# Shaping a minibinder against Peptidase M15A

The starting design is a helical minibinder of 94 residues that rests against Peptidase M15A through several helices and a connecting loop. All structures and outcomes here come from computational prediction, so real binding may differ.

Target: MQLTKNFTLAEMVRSATAERKEYREQFDPPEDIKENLIELCTHILQPLRNIVGQPIFVNSGYRCPRLNKDIGGKKNSQHLTGQAADLQATGEMSNTFLYRAILDNKLPFDQLIWEYGDDTEPEWVHVSYSSRNRREVFRV

Starting binder: MSIFSAVLASDPVKHNPKIRKQLKEEREKYSEEEKKLLKKFWAKIPLYLVEKLKLEKILKKIDESNFSEEEKEILKKITKKVIKIYKEFLKENQ

Modelled complex:
């Protein structure tokens, strides 16, 4: 199922962990979660993809409750509702460029998080979209 | 991006302090030249190959690359070591 031009439902629910542990609900989310993934892709991921001009690797999108608990995710994680994605840059693009593209182009995020890494680059970028529209920005 | 970035950001690893420390310590064993070589190779490699433990497919892509034979041996050595660490971690946490 194509959510936007460059993002599919399959990649937004992909999980090697869920495959290995046979968490089948991971790959068939409820309709309200699919709607949230469409909103996230429409308002954040697709505009970002258009800005950077390079493929973006969705490391983690939707996480079912069993998956989220298993990997040590927070109980109130926006991954549980299909409202967040952990992103990594591809090619010669950096994760820092990805982070800056979201922030500097004022994409309508709820959370934008610089996850781990060093002073120059995060290991991944967490971004979320919701009606909360907190525009929270921080580093972990 | 390199194989370390792929494993450190993977769901099983990203929130586990012990394995993250082990992988970061392993990464520090390599020179800046070796780290640059890793980044050059991994810029072209789908990150999901690491998550799916497709070692033989990764090794084939190293062999098919335009790197020198010395560079290919460095890439293979590091790739095998990192995937071994990751595999052992996944078995212990199954």
């Amino acid at each position: 199922m194509q959510l936007t031009k460059n993002f599919t439902l399959a990649e937004m629910v992909r999980s090697a962990t869920a495959e290995r542990k046979e968490y089948r609900e991971q790959f068939d989310p409820p309709e309200d979660i699919k709607e949230n993934l469409i909103e996230l892709c429409t308002h954040i991921l697709q505009p970002l993809r258009n800005i950077v001009g390079q493929p973006i690797f969705v490391n983690s999108g939707y996480r079912c409750p069993r998956l989220n608990k298993d990997i040590g995710g927070k109980k109130n994680s926006q991954h549980l509702t299909g409202q967040a994605a952990d992103l990594q840059a591809t090619g010669e693009m950096s994760n820092t460029f990805l982070y800056r593209a979201i922030l500097d182009n004022k994409l309508p995020f709820d959370q934008l998080i610089w996850e781990y890494g060093d002073d120059t680059e995060p290991e991944w970028v967490h971004v979320s979209y919701s009606s909360r529209n907190r525009r929270e920005v921080f580093r972990v | 991006m390199s194989i370390f970035s792929a494993v450190l950001a993977s769901d099983p690893v990203k929130h586990n302090p012990k394995i993250r420390k082990q992988l970061k310590e392993e990464r520090e064993k390599y020179s800046e030249e070796e780290k640059k070589l890793l980044k050059k190779f991994w810029a072209k490699i789908p990150l999901y190959l690491v998550e799916k433990l497709k070692l033989e497919k990764i090794l084939k892509k190293i062999d098919e690359s335009n790197f020198s034979e010395e560079e290919k041996e460095i890439l293979k050595k590091i790739t095998k070591k990192v995937i071994k660490i990751y595999k052992e971690f996944l078995k212990e946490n199954q």

In the binder's first helix, S5 and A9 make backbone hydrogen bonds to target Q88 and N59. The following loop carries D11, K14 and H15, with K14 forming a salt bridge to target D86. Binder R20, in helix 2, lies against target Y116, while A43 in helix 3 meets target G91 and L47 in helix 4 rests on target F57 and Q88. Each design is made from the best so far, the incumbent, and compared with it.

## The first helix and the following loop

What does D11P+H15L+R20Y do? It is predicted to bind far worse. P11 only grazes target I71, L15 moves from target G72 to I71, and Y20 keeps target Y116 but loses the arginine's salt bridge to target E123. With the substitutions made together, none can be singled out.

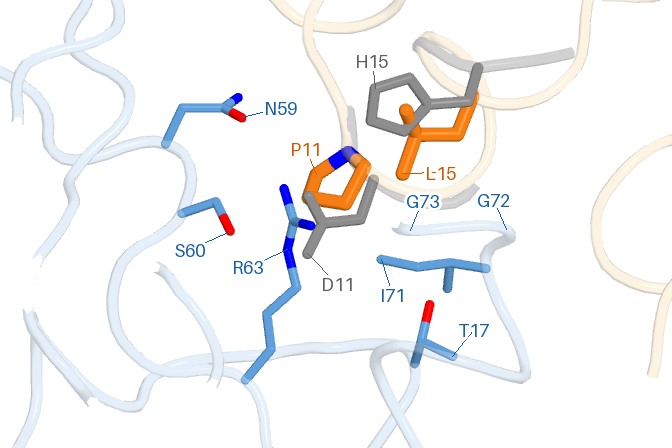
D11P and H15L near target I71 and G72, with old side chains gray, new ones orange and target residues blue. Only one of the repeated predictions is pictured each time, with dashes for its possible hydrogen bonds; some don't hold up in repeat predictions, and the text doesn't count them.

How does A9F fare in the first helix? The modelled interaction gets much weaker. Alanine sits against target W124 with its backbone bonded to target N59, whereas the phenylalanine design cannot be placed reliably. Possibly the ring has no room.

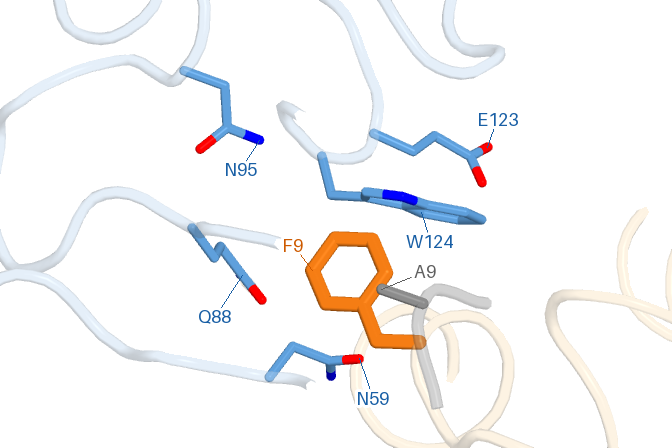
A9F beside target N59, Q88 and W124.

What about A9L? This too is expected to hurt greatly. The alanine's contacts again give way to an uncertain placement. Since aromatic and aliphatic replacements behave alike, size is the likely problem.

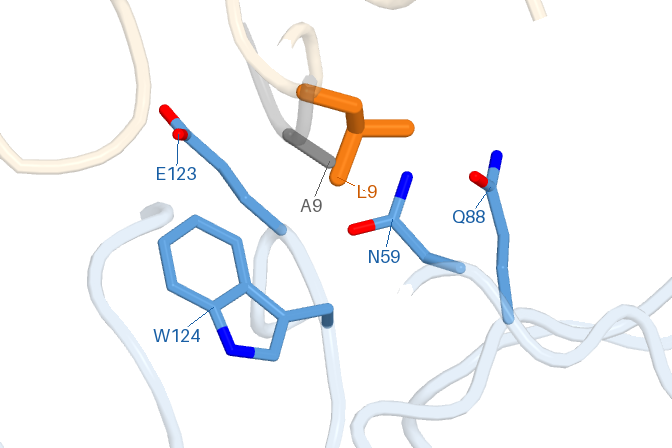
A9L with target N59, E123 and W124.

What follows from S5P, earlier in that helix? It is predicted to be deleterious. Proline, which has no amide hydrogen and restricts the backbone, loses serine's backbone hydrogen bond to target Q88. Binder A43 also loses its bond to target G91, and L47 its contact with target Q88, suggesting that the disturbance spreads.

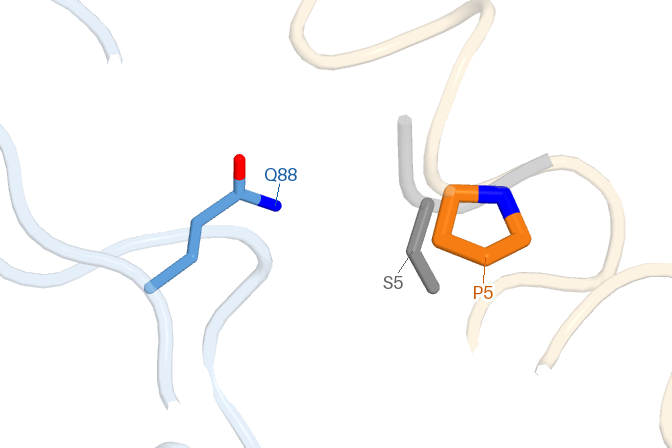
S5P next to target Q88.

And H15Y, in the loop? It is expected to enhance affinity, and the design becomes the incumbent. Histidine touched target G72, while tyrosine lies against target I71 and G73 and hydrogen-bonds to target R63. A longer aromatic side chain with a polar tip seems to suit this mixed surface.

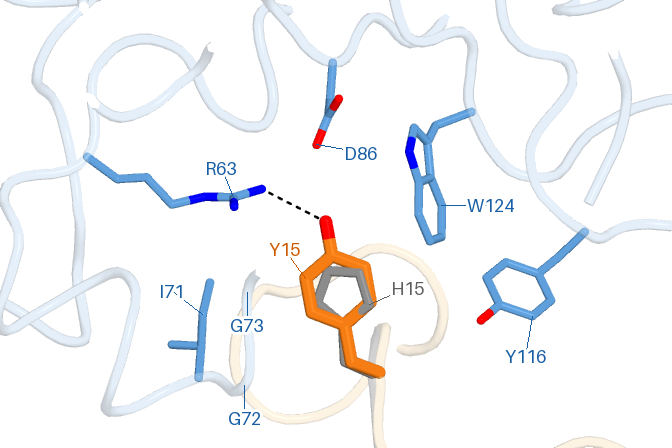
H15Y among target R63, I71, G72 and G73.

What does K14R do next door? It is predicted to be neutral and is not kept. Like lysine, arginine pairs with target D86, hydrogen-bonds to N59 and rests on W124, close to the like charge of target R63. Binder A9 and Y15 lose their hydrogen bonds to the target, with no evident net cost.

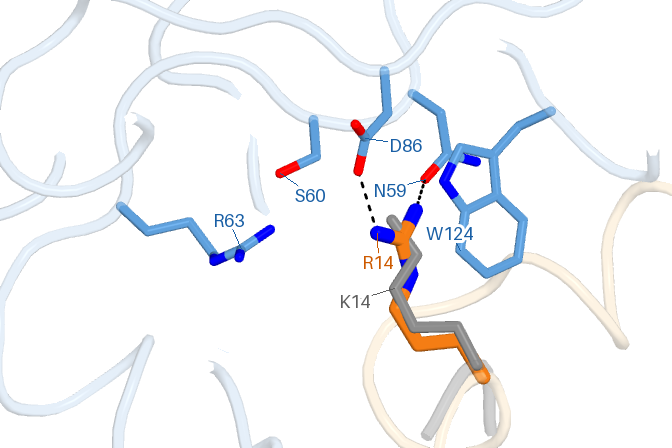
K14R with target N59, R63, D86 and W124.

## The middle helices and the loop

How does K52R play out in helix 4? Predicted binding is about the same, so the incumbent stays. Either positive side chain makes the salt bridge to target E19.

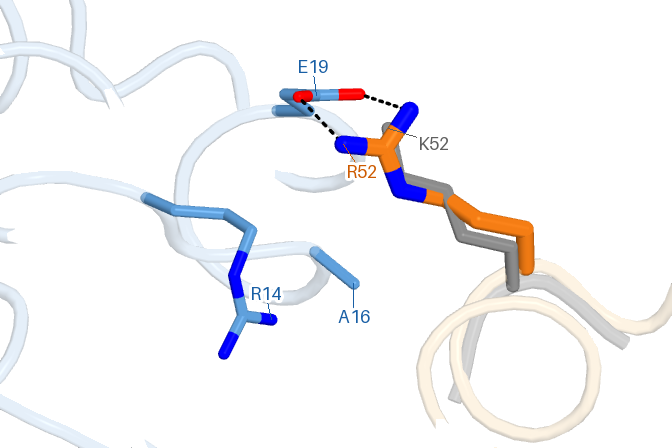
K52R near target A16 and E19.

What happens with K14S+A43R+E51D? The combination is expected to reduce affinity. S14 still touches target W124 but gives up the bonds to target D86 and N59. R43 trades a backbone bond with target G91 for a salt bridge to E92, and D51 keeps the bridge to target R14. Losing the lysine's reach and charge may outweigh the gains, which include hydrogen bonds from binder D11 to target S15 and T17, but K14S is not tested alone.

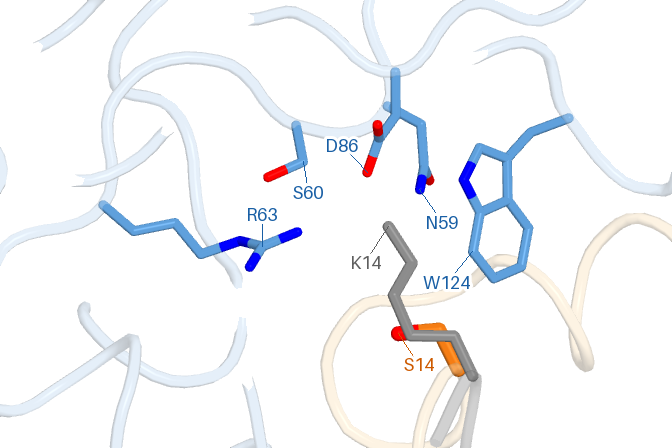
K14S beside target N59, D86 and W124.

Where does L8M+K24E+A43V lead? The modelled interaction gets weaker. M8 rests on target E123 as leucine did, E24 loses a glancing contact with it, and its salt bridge passes from binder R20 to R27. V43 touches target G91 and E92 without the alanine's backbone bond. These contacts point to no single cause.

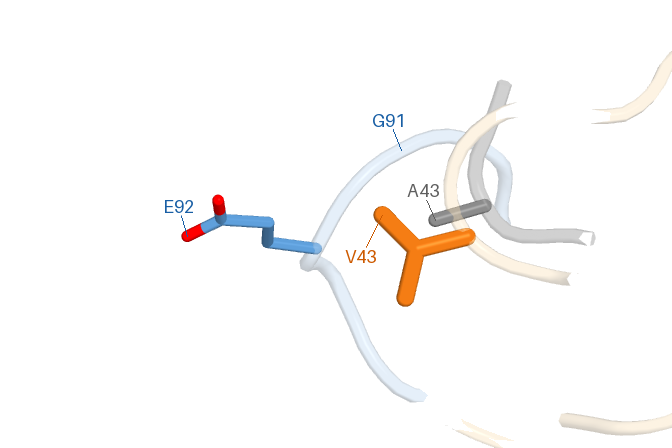
A43V against target G91 and E92.

What comes of D11E, back in the loop? It is predicted to bind better and is carried forward. Aspartate only rested on target I71. Glutamate keeps that contact and hydrogen-bonds to target S15 and T17 and to the backbone of A16 and T17. The extra methylene probably brings the carboxylate within comfortable reach of these donors. Elsewhere, binder K39 gains a salt bridge to target E121, and binder V50 and E51 settle on target F57.

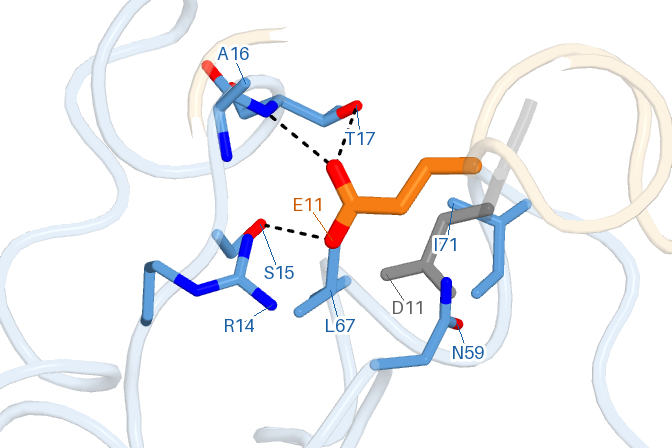
D11E with target S15, A16, T17 and I71.

## Helix 4 against target R14 and F57

What does the charge reversal E51K do? Little change in affinity is expected, and the incumbent stands. Lysine lies against target R14 and F57 as glutamate did, although a backbone bond to target R14 goes, as does the bridge from binder K52 to target E19. The sign of the charge here appears to matter little.

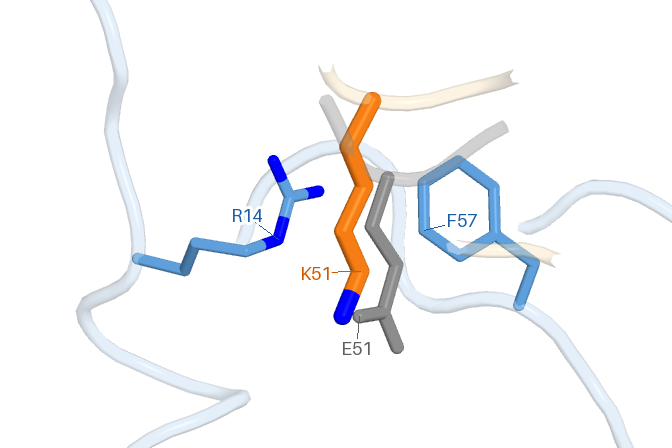
E51K beside target R14 and F57.

And V50R+E51K+N66D together? This design is predicted to bind better and becomes the incumbent. R50 keeps valine's contact with target F57 and adds a hydrogen bond to the backbone of target A89. K51 has a backbone bond to target R14, while position 66, in a loop, makes no lasting contact before or after. Target E123 gains a hydrogen bond from binder S5 and loses its bridge to binder R20. Since E51K alone was neutral, R50 is a plausible contributor, though this design does not isolate it.

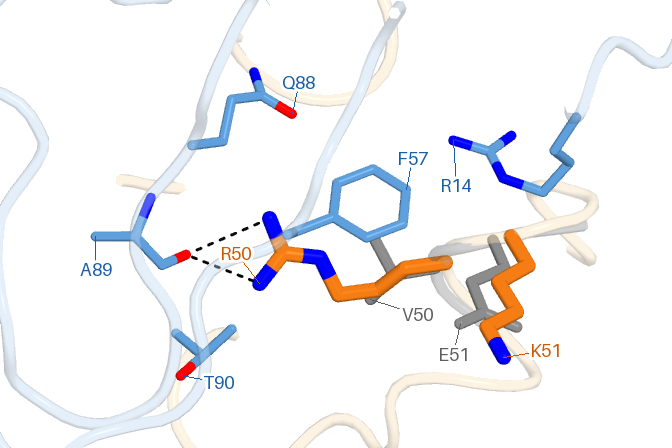
V50R and E51K near target R14, F57 and A89.

## Across the face, from target E123 to F57

What is the effect of L8E in the first helix? It is predicted to be strongly deleterious. Leucine lay against target E123, and with glutamate no dependable binding arrangement emerges. Repulsion between neighbouring carboxylates is a reasonable guess.

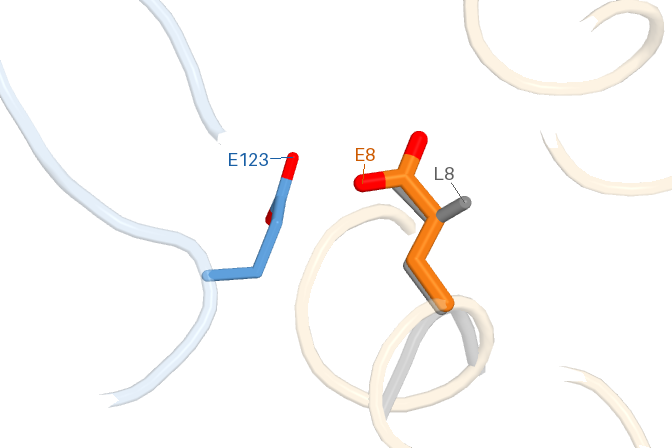
L8E laid onto the earlier design's pose, beside target E123.

How does E11Q+A43V+R50H compare? It is expected to reduce affinity sharply. Q11 hydrogen-bonds to target S15 and S60 but lets go of A16 and T17. H50 keeps target F57 without the bond to A89, and V43 touches the same residues as alanine. Binder S5 and K39 also lose their polar contacts, so the cost may be shared.

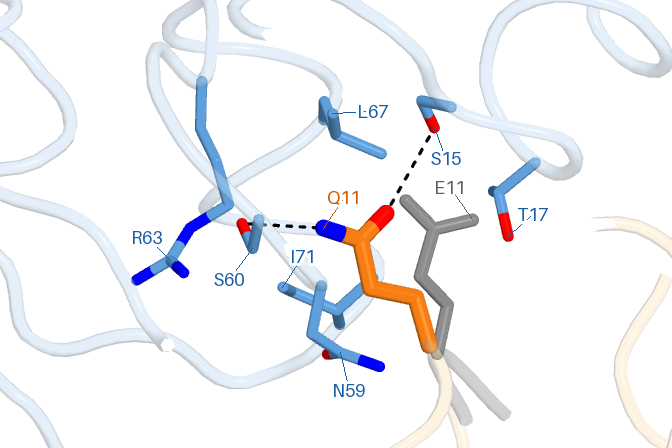
E11Q among target S15, T17, S60 and I71.

What about R50E alone? The substitution is expected to hurt. Glutamate still rests on target F57 but cannot donate a hydrogen bond to the backbone of target A89. Binder S5 loses its hydrogen bonds too, and target E123 pairs with binder R20 in place of R27.

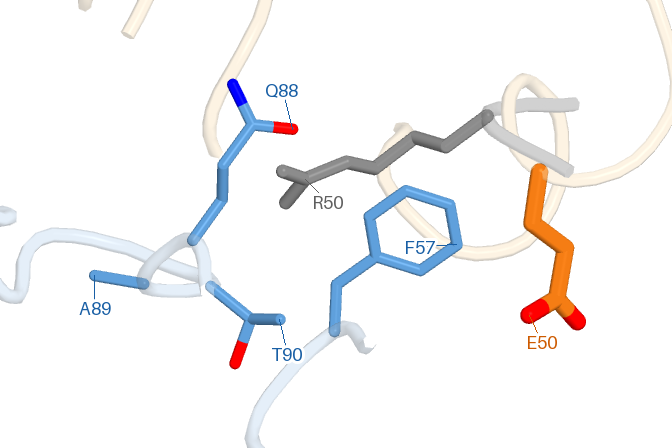
R50E with target F57, Q88 and A89.

What does A9M+R20L+L47Q bring? It is predicted to bind far worse. The original residues rested on target W124, Y116 and F57 respectively, and the new design has no trustworthy placement. The earlier results at position 9 suggest that methionine could suffice to explain this, though the other substitutions may contribute.

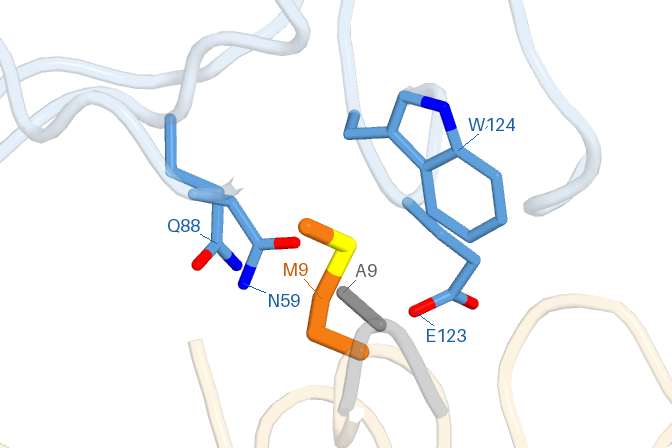
A9M near target N59 and W124.

How does R50L fare? The modelled interaction gets weaker. Leucine preserves the contact with target F57, but the bond to target A89 goes, along with that from binder S5 to target E123. Taken with R50E, this suggests that arginine's hydrogen-bonding tip adds something that packing alone does not.

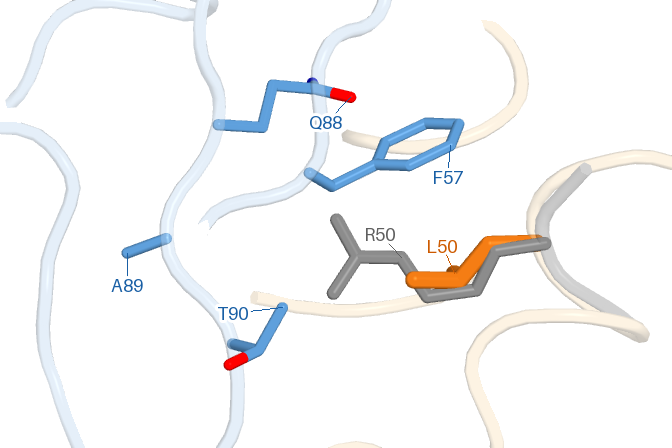
R50L beside target F57 and A89.

What happens with R20H in helix 2? A large loss of affinity is predicted. Arginine lay on target Y116, whereas histidine meets target T96 and F97 in a shifted pose. Binder Y15 loses its bond to target R63, K39 its bridge to target E121, and R50 its contact with target F57. Arginine may therefore help set the binder's orientation even without a salt bridge.

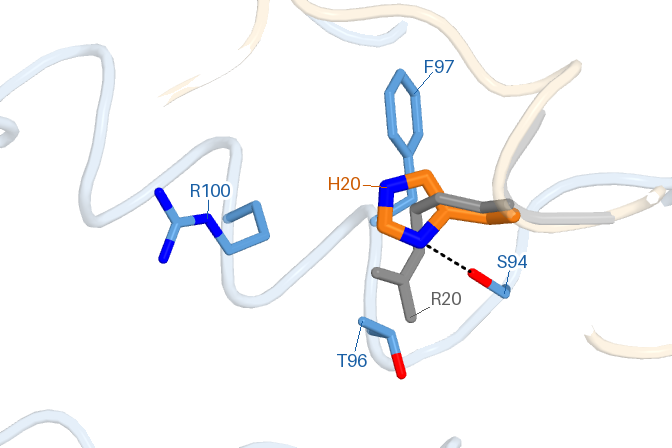
R20H near target T96 and F97, with the old binder laid onto the new pose.

## The whole interface

The best design carries D11E+H15Y+V50R+E51K+N66D. It is predicted to bind far better than the start, with a confidently modelled interface.

Final binder: MSIFSAVLASEPVKYNPKIRKQLKEEREKYSEEEKKLLKKFWAKIPLYLRKKLKLEKILKKIDESDFSEEEKEILKKITKKVIKIYKEFLKENQ

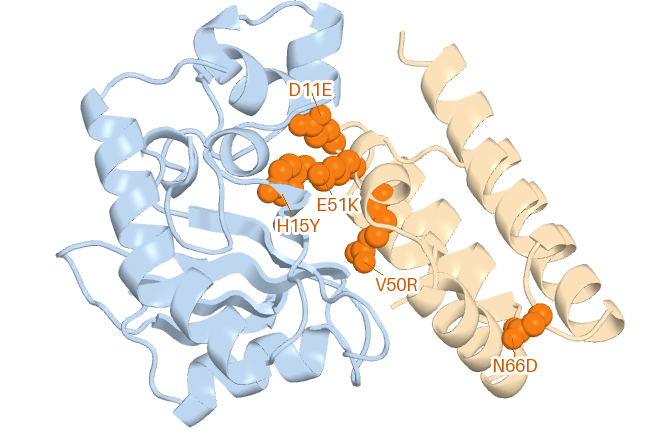
The final complex, with the target pale blue, the binder pale orange and side chains that differ from the start as orange spheres.

So what does this target want? In the binder's loop, the predictions favor glutamate at 11 to reach target S15, A16 and T17, a long positive side chain at 14 for target D86, and tyrosine at 15 for target R63 and I71. In the helices they favor serine at 5, an uncharged residue such as leucine at 8, a small alanine at 9, arginine at 20 against target Y116, and arginine at 50 to span target F57 and A89.

Position 51 tolerates either charge, and 52 accepts lysine or arginine. The predictions argue against proline at 5, an acid at 8, bulk at 9, histidine at 20, and side chains at 50 that touch target F57 without bonding to the backbone of target A89.